A phenylalanine near the N terminus marks the site studied here on a bacterial DUF6980 domain-containing protein. The binder was an antibody Fv. All structures and outcomes below were predicted by computation, and none was tested experimentally.

Target sequence: MTDFCCDQMAYDLNQICDMHPDRGDCPDALIARVNGGYGIMIHDGGSSVTTIAFCPWCGTKLPTADISD

Starting design: VH: QVQLVQSGAEVKKPGASVKVSCKASGYTSTYYQMNWVRQAPRQGLEWMGMIFPYFGKTRYAQKFKDRVTMTRDTSTSTVYMELSSLRSEDTAVYYCARAYNKYSPDGEDYWGQGTLVTVSS VL: DIVMTQTPLSLSVTPGQPASISCRSSESLFSYDGDYDLYWYLHKPGQPPQLLIYLASNRDSGVPDRFSGSGSGTDFTLKISRVEAEDVGVYYCMQQLRIPLTFGGGTKVEIK

Co-folded model of the target and the binder:
């Protein structure tokens, strides 16, 4: 995969968050990258992420996180 | 394959405006933020602002906020930086850059060739 | 704004000898994604800046292994194990954690 799988993935990851410079604090941010994999952010004040295997918008299979460590 | 090609050098008088273009090819330009960075003679690198071409949304460094406008034409994959009310200290090389994006599948950093803008009376 | 402070301002290095450049940020550069959003660039006159190190410690494609980055939190270091003539230029650290993006003041590396 040499580019984002779809517009919505690119938009979620790369949109500019006016009110929260750190993307992790941005309530509109949905997707997180963790060690080459993907997840859905849980905005609970921590760093909680629920891993996903497929893009929630286009269904493309996503690279999996490196979990060997 | 990815290229950022900027418009040519310009000479301007104080009080004028300059508009520098940056044409992207080899990737989906609406997916990525584009930054503008300048370097004046004998000075360091200075971030001016960014645009996200998908929505045309911009953020500007406070120093330039009242004088800079960044726009795009998605049909030509081109972004523009316009700096108004030019002063001699605006003499610099201006770069567009798709900076390293940790979310990008290609994990790459791309810069335009630079555009010299000279402001002199 | 995150202030990036580089030391030293310049280095004059005998060819084949090591060089070390320090970058200190006014805030931690640790991001939600578990990375440090710190980057090292080499800028040579007449060329665009060239990325050397991304996310504090990863060499960009094509960058020689004599370049290494390290650090965490607010303190980061770029090392060149053996300086060569082609390494001459001004080195910048840069952060992408917060808008506005900010660069360090630069470190000029020369061959003695």
């Amino acid at each position: 995969m040499t580019d984002f799988c779809c517009d919505q993935m690119a938009y979620d990851l790369n949109q500019i968050c006016d009110m929260h410079p750190d993307r992790g604090d941005c309530p509109d941010a949905l997707i997180a990258r963790v060690n080459g994999g993907y997840g859905i952010m849980i905005h609970d004040g921590g760093s909680s992420v629920t891993t996903i295997a497929f893009c929630p918008w286009c269904g493309t299979k996503l690279p999996t996180a490196d979990i060997s460590d | 394959q990815v290229q950022l090609v900027q418009s040519g050098a310009e000479v301007k008088k104080p009080g004028a405006s300059v508009k520098v273009s940056c044409k992207a090819s080899g990737y989906t330009s609406t997916y990525y933020q584009m930054n503008w960075v300048r370097q004046a003679p004998r000075q360091g690198l200075e971030w001016m602002g960014m645009i996200f071409p998908y929505f045309g949304k911009t953020r500007y460094a406070q120093k330039f906020k009242d004088r800079v406008t960044m726009t795009r034409d998605t049909s030509t994959s081109t972004v523009y930086m316009e700096l108004s009310s030019l002063r001699s200290e605006d003499t610099a090389v201006y770069y567009c850059a798709r900076a390293y994006n940790k979310y990008s599948p290609d994990g790459e950093d791309y810069w335009g060739q630079g555009t010299l803008v000279t402001v002199s009376s | 704004d995150i202030v990036m402070t580089q030391t030293p301002l310049s280095l004059s290095v005998t060819p084949g000898q090591p060089a070390s450049i320090s970058c200190r940020s006014s805030e931690s550069l640790f991001s939600y994604d578990g990375d440090y959003d710190l980057y090292w660039y080499l800028h040579k006159p007449g060329q665009p800046p060239q990325l050397l190190i991304y996310l504090a410690s990863n060499r960009d494609s094509g960058v020689p292994d004599r370049f290494s980055g390290s650090g965490s939190g607010t303190d980061f270091t770029l090392k060149i194990s053996r300086v060569e003539a082609e390494d001459v230029g001004v080195y910048y650290c840069m952060q992408q954690l917060r808008i506005p993006l900010t660069f360090g003041g630069g470190t000029k590396v020369e061959i003695k």

Binder residues carry the prefix H: (heavy) or L: (light), and target residues carry none. Numbering is sequential along each chain. Each variant was built on the incumbent, the best design so far, and its changes were kept only where stated.

The first variant changed H:asparagine 101 to aspartate, L:tyrosine 32 to threonine and L:aspartate 33 to glutamate. H:Asn101 had hydrogen-bonded to Asn14, L:Tyr32 had covered Gly24, Met41, Ser47 and Val49, and L:Asp33 had grazed Ala32 and Arg33. The predicted effect on binding was roughly neutral. H:Asp101 kept the bond and L:Thr32 reached only Gly24, a loss perhaps offset by L:Glu33 bonding to the Arg33 backbone.

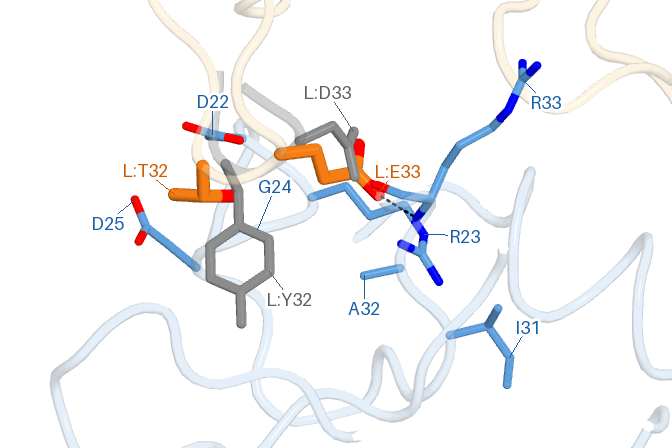
L:tyrosine 32 to threonine and L:aspartate 33 to glutamate (old side chains gray, new orange), with target Gly24, Ala32 and Arg33 in blue. These views use one predicted model apiece and draw its polar contacts as dashes; the text follows the consensus of the predictions, so the two can differ.

Next came H:tyrosine 103 to histidine, L:aspartate 33 to glutamate and L:leucine 97 to lysine. H:Tyr103 had contacted Phe4, Leu13, Arg23 and Arg33, while the other two scarcely reached the target. In silico, affinity improved over the incumbent, and all three changes were kept. H:His103 touched only Leu13, but L:Glu33 met Val34 and formed a salt bridge with Arg23, as L:Lys97 did with Asp22. These complementary charges probably outweighed the lost packing.

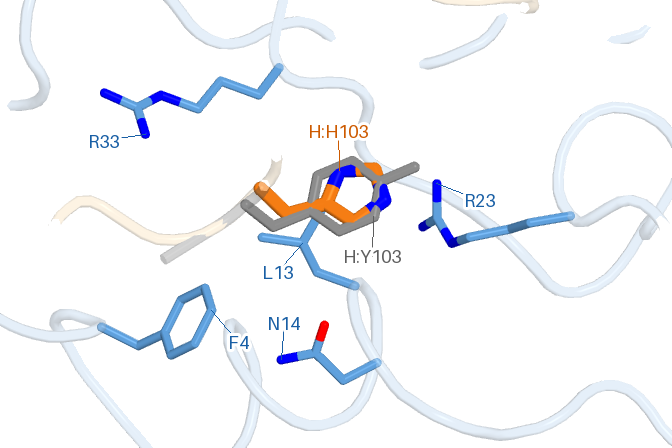
H:tyrosine 103 to histidine, with Phe4, Leu13, Arg23 and Arg33.

Another variant changed H:asparagine 101 to tyrosine, H:proline 105 to glutamine and L:isoleucine 99 to tryptophan. The originals had engaged Asn14, Thr2 through Phe4, and Pro21, respectively. Introduced into this binder, the changes were a large predicted setback. H:Tyr101 bonded to the Leu13 backbone and H:Gln105 to Tyr38, but this apparently could not replace the proline's packing and the hydrogen bonds to Asn14 and Pro21.

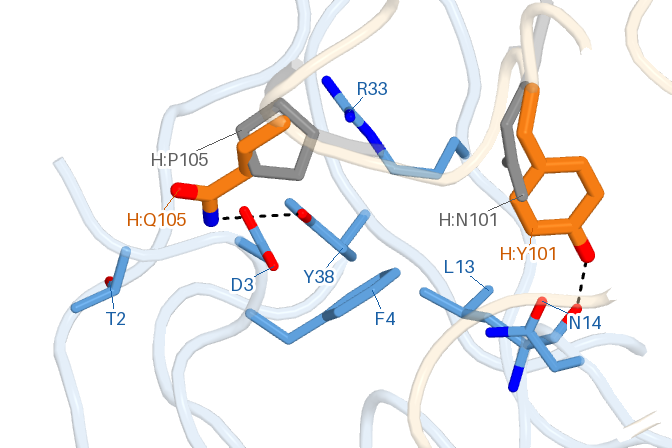
H:proline 105 to glutamine and H:asparagine 101 to tyrosine, with Phe4, Leu13, Asn14 and Tyr38.

H:tyrosine 31 to phenylalanine was combined with H:phenylalanine 55 to methionine and H:serine 104 to glutamate. H:Tyr31 had hydrogen-bonded to Asp7, H:Phe55 had touched Tyr11, and H:Ser104 had met Phe4 and Arg33. The combination greatly weakened modelled binding. H:Phe31 lost the Asp7 bonds and Asp3 contact, while the others kept their partners. The missing hydroxyl or a new negative charge near the target's acidic N-terminal stretch may have been responsible.

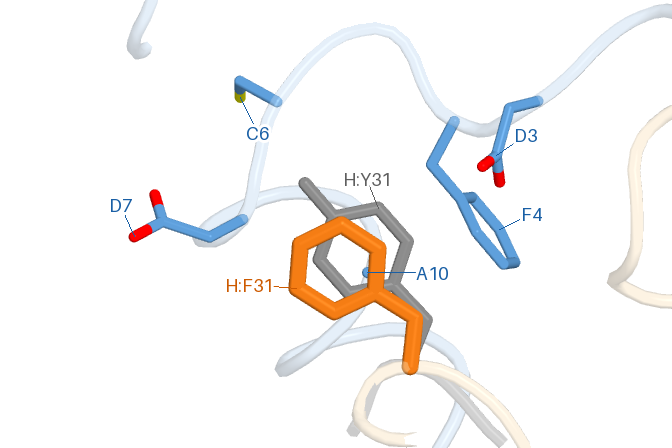
H:tyrosine 31 to phenylalanine, with Asp3, Phe4, Asp7 and Ala10.

The next changes were H:threonine 28 to asparagine, H:tyrosine 32 to serine and L:arginine 98 to serine. H:Thr28 had brushed Asp3, H:Tyr32 had hydrogen-bonded to Asp3 and lain against it and Phe4, and L:Arg98 had touched Pro21 and Asp22. According to the structural model, binding decreased. H:Ser32 held no stable contact, whereas the other two behaved as before, suggesting that the lost tyrosine mattered most.

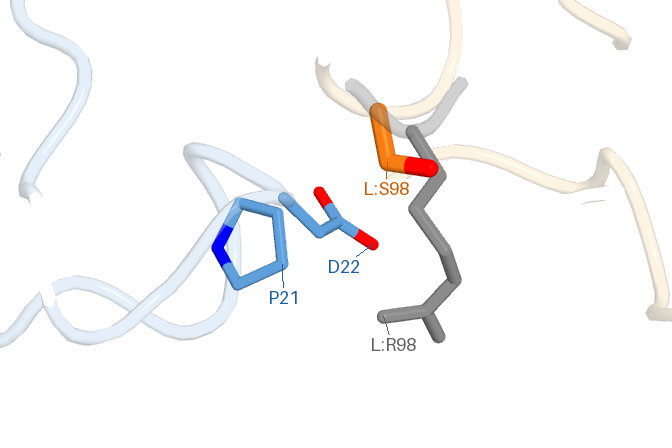
L:arginine 98 to serine, with Pro21 and Asp22.

Evaluation then turned to H:glutamine 33 to proline, H:phenylalanine 55 to lysine and L:tyrosine 32 to phenylalanine. H:Gln33 had bonded to the Asn14 backbone, H:Phe55 had touched Tyr11, and L:Tyr32 had bonded to the Ile42 and Ser48 backbones. The result was a predicted tighter binder and became the incumbent. H:Pro33 rested on Asn14, H:Lys55 stayed on Tyr11, and L:Phe32 preserved the packing around Met41. The lost hydrogen bonds seemed dispensable, and proline may have stiffened its loop.

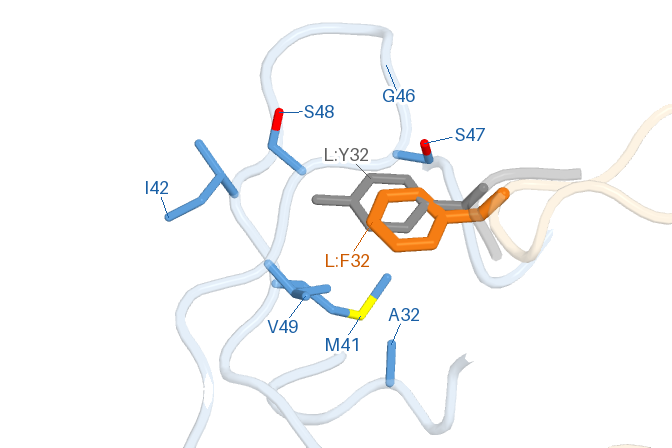
L:tyrosine 32 to phenylalanine, with Met41, Ile42, Ser48 and Val49.

Three neighbours were changed together: H:serine 104 to aspartate, H:proline 105 to threonine and H:aspartate 106 to threonine. The serine had touched Phe4, the proline Thr2, Asp3 and Arg33, and the aspartate only the edge of Thr2. The computed effect on binding was strongly negative. H:Asp104 stayed on Phe4, but H:Thr105 made only glancing contacts and L:Lys97 lost its salt bridge, suggesting a disturbance across both chains.

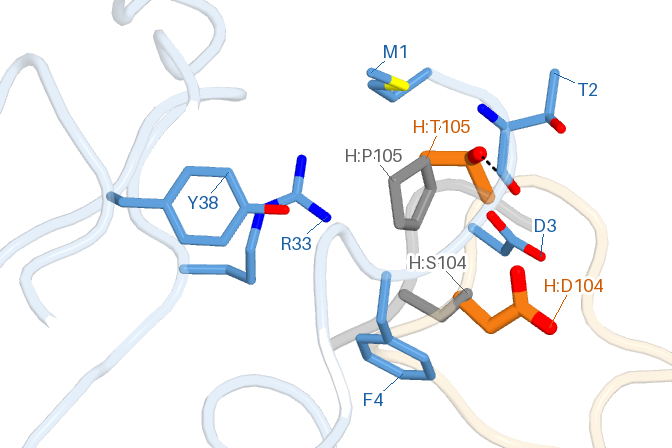
H:proline 105 to threonine and H:serine 104 to aspartate, with Thr2, Asp3, Phe4 and Arg33.

A further variant carried H:tyrosine 54 to arginine, H:histidine 103 to aspartate and L:glutamate 33 to tryptophan. H:Tyr54 had contacted Asp7 and Tyr11, H:His103 Phe4 and Leu13, and L:Glu33 Val34. In silico, affinity declined steeply relative to the incumbent. H:Arg54 and L:Trp33 added contacts, but H:Asp103 lost Phe4 and a bond to the Leu13 backbone. A carboxylate probably suited these hydrophobic neighbours poorly.

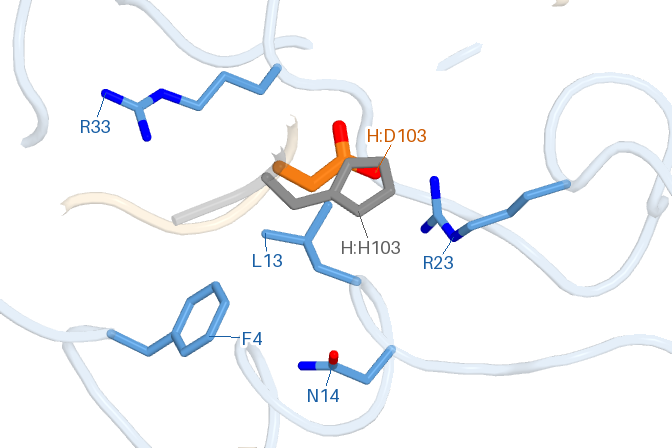
H:histidine 103 to aspartate, with Phe4, Leu13 and Arg33.

H:tyrosine 32 to phenylalanine was tried with H:phenylalanine 52 to tyrosine and H:serine 104 to alanine. H:Tyr32 had held Asp3 and Phe4, H:Phe52 had met Ala10, Tyr11 and Asn14, and H:Ser104 had touched Phe4. In this binder, the set was a major setback for predicted binding. H:Tyr52 gained a bond to the Asn14 backbone, but H:Phe32 released Asp3 and the L:Lys97 salt bridge disappeared, both plausible costs.

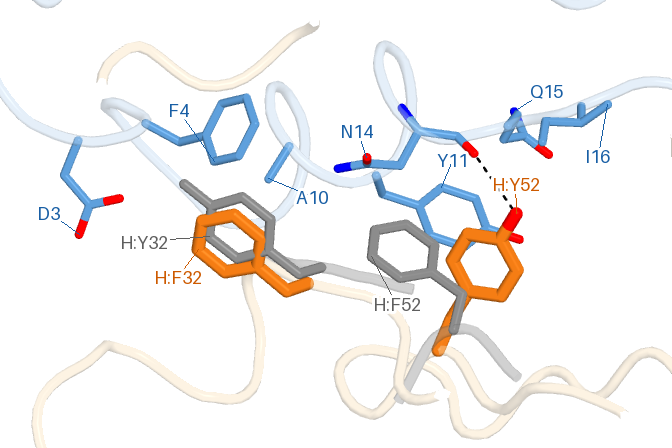
H:phenylalanine 52 to tyrosine and H:tyrosine 32 to phenylalanine, with Asp3, Phe4, Tyr11 and Asn14.

Then came H:lysine 55 to phenylalanine, H:serine 104 to proline and L:glutamate 33 to aspartate, at residues that had touched Tyr11, Phe4 and Val34, respectively. These changes sharply weakened computed binding. H:Phe55 added Gln8, H:Pro104 shifted to Asp3, and L:Asp33 had no lasting contact. Proline may have distorted the loop, and aspartate was probably too short to reach Val34.

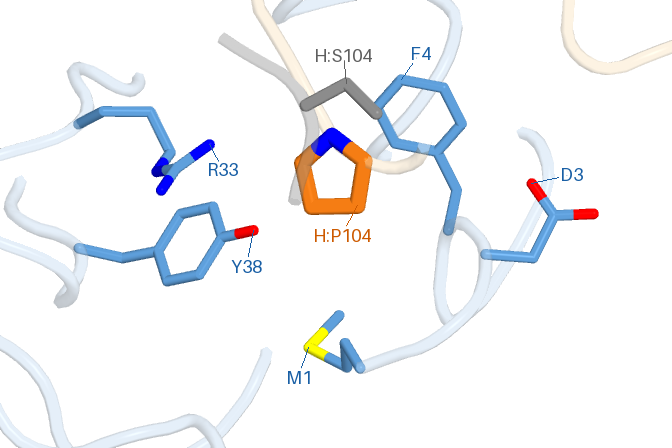
H:serine 104 to proline, with Asp3, Phe4 and Arg33.

H:tyrosine 31 to histidine was paired with L:lysine 97 to leucine. The tyrosine had spanned Asp3, Phe4, Cys6, Asp7 and Ala10, and the lysine had bridged to Asp22. According to the model, the pair decreased binding. H:His31 kept the packing and added hydrogen bonds, so the likelier cause was the lost salt bridge, along with the nearby contacts of L:Ile99 with Pro21.

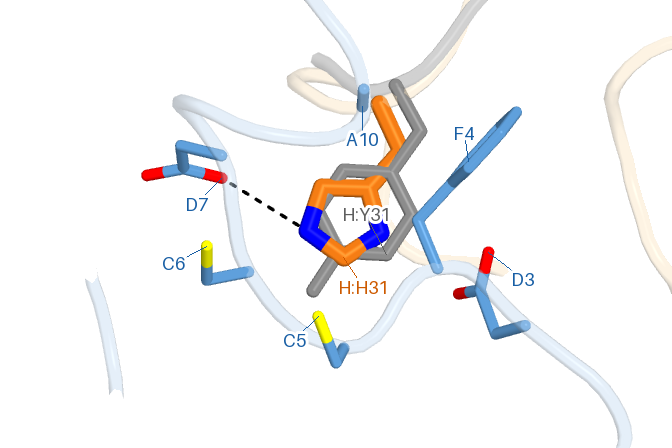
H:tyrosine 31 to histidine, with Asp3, Phe4, Asp7 and Ala10.

Evaluated next were H:phenylalanine 52 to leucine and L:isoleucine 99 to threonine. H:Phe52 had lain against Ala10, Tyr11 and Asn14, and L:Ile99 against Ile16 and Pro21. The resulting design was expected to bind more tightly and became the incumbent. H:Leu52 retained Tyr11 and Asn14, and L:Thr99 only the backbone bond to Pro21. Smaller side chains may have let the loops settle, since H:Tyr54 now bonded to Gln8 and the H:Tyr31 backbone to Asn14.

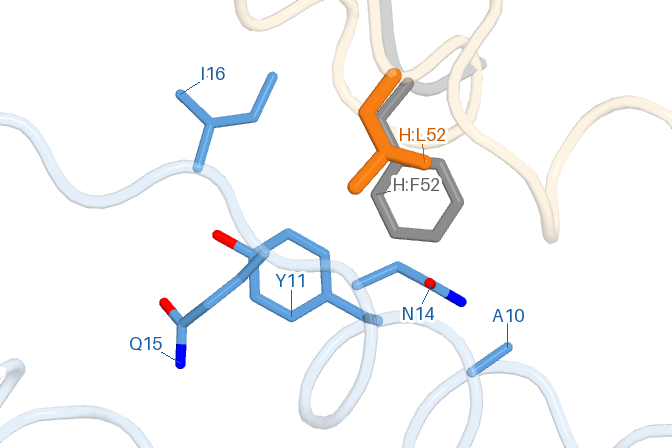
H:phenylalanine 52 to leucine, with Ala10, Tyr11 and Asn14.

Another variant combined H:tyrosine 32 to histidine, L:serine 31 to histidine and L:glutamate 33 to serine. H:Tyr32 had held Asp3 and Phe4, L:Ser31 had lacked a stable partner, and L:Glu33 had touched Val34. The modelled effect on binding was strongly negative. H:His32 still bonded to Asp3 but no longer packed against it, L:Ser33 merely grazed Val34, and L:His31 gained nothing. Reduced packing was a likely cause.

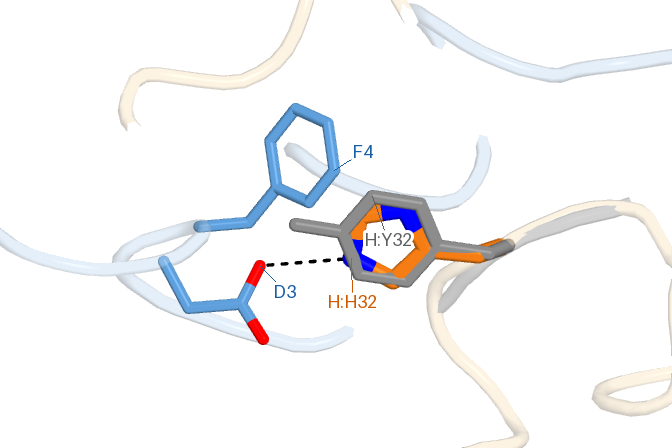
H:tyrosine 32 to histidine, with Asp3 and Phe4.

H:tyrosine 32 to isoleucine accompanied H:lysine 57 to leucine. The tyrosine had engaged Asp3 and Phe4, and the lysine had bonded to the Ile16 backbone and paired with Asp18. In silico, affinity fell far below the incumbent's. H:Ile32 touched only Phe4, H:Leu57 only Ile16, and H:Tyr31 lost much of its packing. Nonpolar side chains presumably could not satisfy either aspartate.

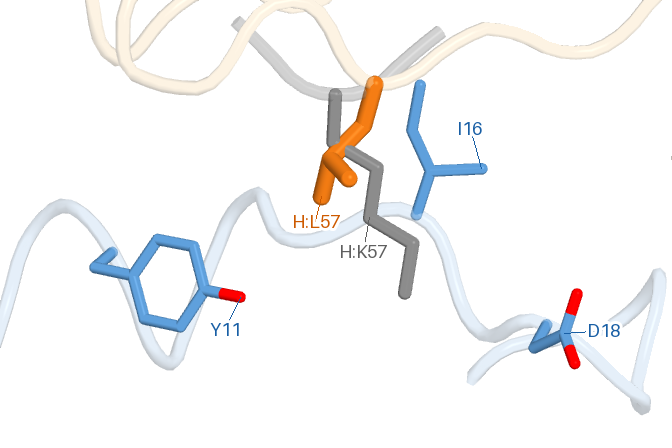
H:lysine 57 to leucine, with Tyr11, Ile16 and Asp18.

H:tyrosine 32 to valine and H:proline 33 to glutamine replaced neighbours that had covered Asp3, Phe4 and Asn14. Introduced together, they were a large setback for predicted binding. H:Val32 kept only Phe4, and H:Gln33 found no steady partner. H:Tyr31 again left Asp3, Phe4 and Cys6, suggesting that a branched aliphatic neighbour displaced it.

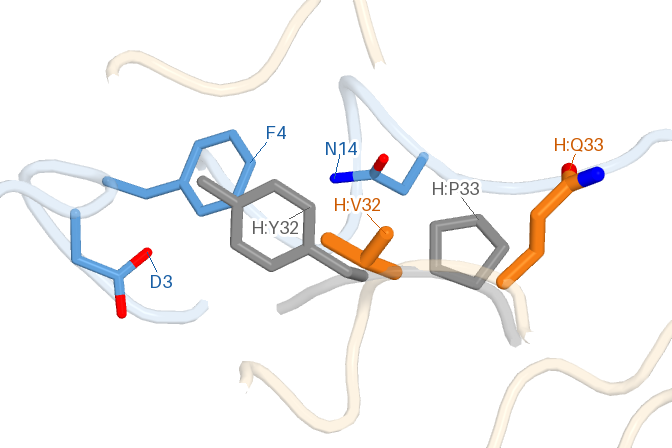
H:tyrosine 32 to valine and H:proline 33 to glutamine, with Asp3, Phe4 and Asn14.

H:proline 105 to serine was combined with L:phenylalanine 32 to tyrosine and L:threonine 99 to isoleucine. H:Pro105 had touched Met1 through Asp3 and Arg33, L:Phe32 the Met41 patch, and L:Thr99 the Pro21 backbone. The changes greatly weakened predicted binding. H:Ser105 hardly reached the target, L:Tyr32 added Asp22, and L:Ile99 moved to Ile16 and Asp18. Both light-chain residues had served in earlier incumbents, making the lost proline the leading suspect.

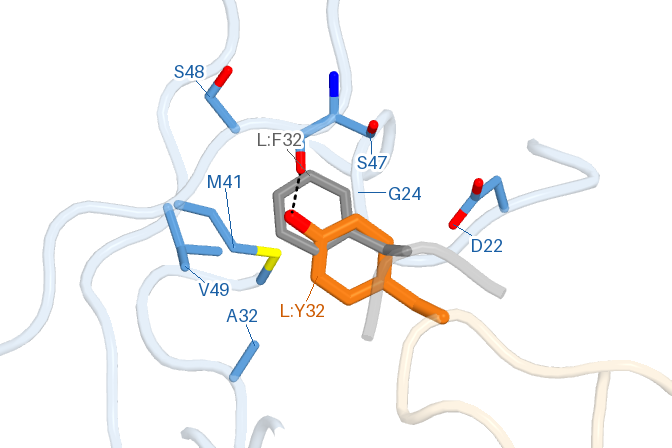
L:phenylalanine 32 to tyrosine, with Asp22, Gly24, Met41 and Val49.

The best design overall was the variant that introduced H:Leu52 and L:Thr99, having inherited H:Pro33, H:Lys55, H:His103, L:Phe32, L:Glu33 and L:Lys97. It was predicted to bind far better than the starting design, through a confidently modelled interface.

Final design: VH: QVQLVQSGAEVKKPGASVKVSCKASGYTSTYYPMNWVRQAPRQGLEWMGMILPYKGKTRYAQKFKDRVTMTRDTSTSTVYMELSSLRSEDTAVYYCARAYNKHSPDGEDYWGQGTLVTVSS VL: DIVMTQTPLSLSVTPGQPASISCRSSESLFSFEGDYDLYWYLHKPGQPPQLLIYLASNRDSGVPDRFSGSGSGTDFTLKISRVEAEDVGVYYCMQQKRTPLTFGGGTKVEIK

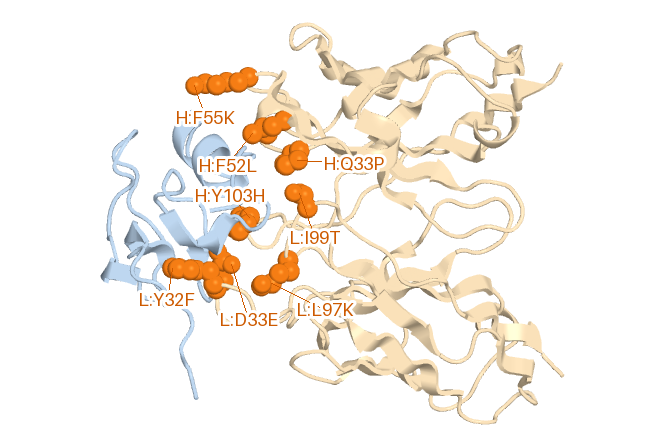
The final complex, with the target pale blue, the binder pale orange and side chains that differ from the start as orange spheres.

Because changes always came in groups, preferences at single positions remain inferences. Around Asp3 and Phe4, the predictions favored tyrosines at H:31 and H:32, supplying both ring surface and hydrogen bonds, with histidine at H:103, serine at H:104 and proline at H:105. They favored lysines at H:57 and L:97 opposite Asp18 and Asp22, proline at H:33 and leucine at H:52 against Asn14, phenylalanine at L:32 over Met41 and Val49, glutamate at L:33 reaching Val34, and a backbone bond from L:99 to Pro21. They argued against removing either salt bridge, placing an acid at H:103 or H:104, and, most consistently, replacing H:Tyr32, H:Ser104 or H:Pro105.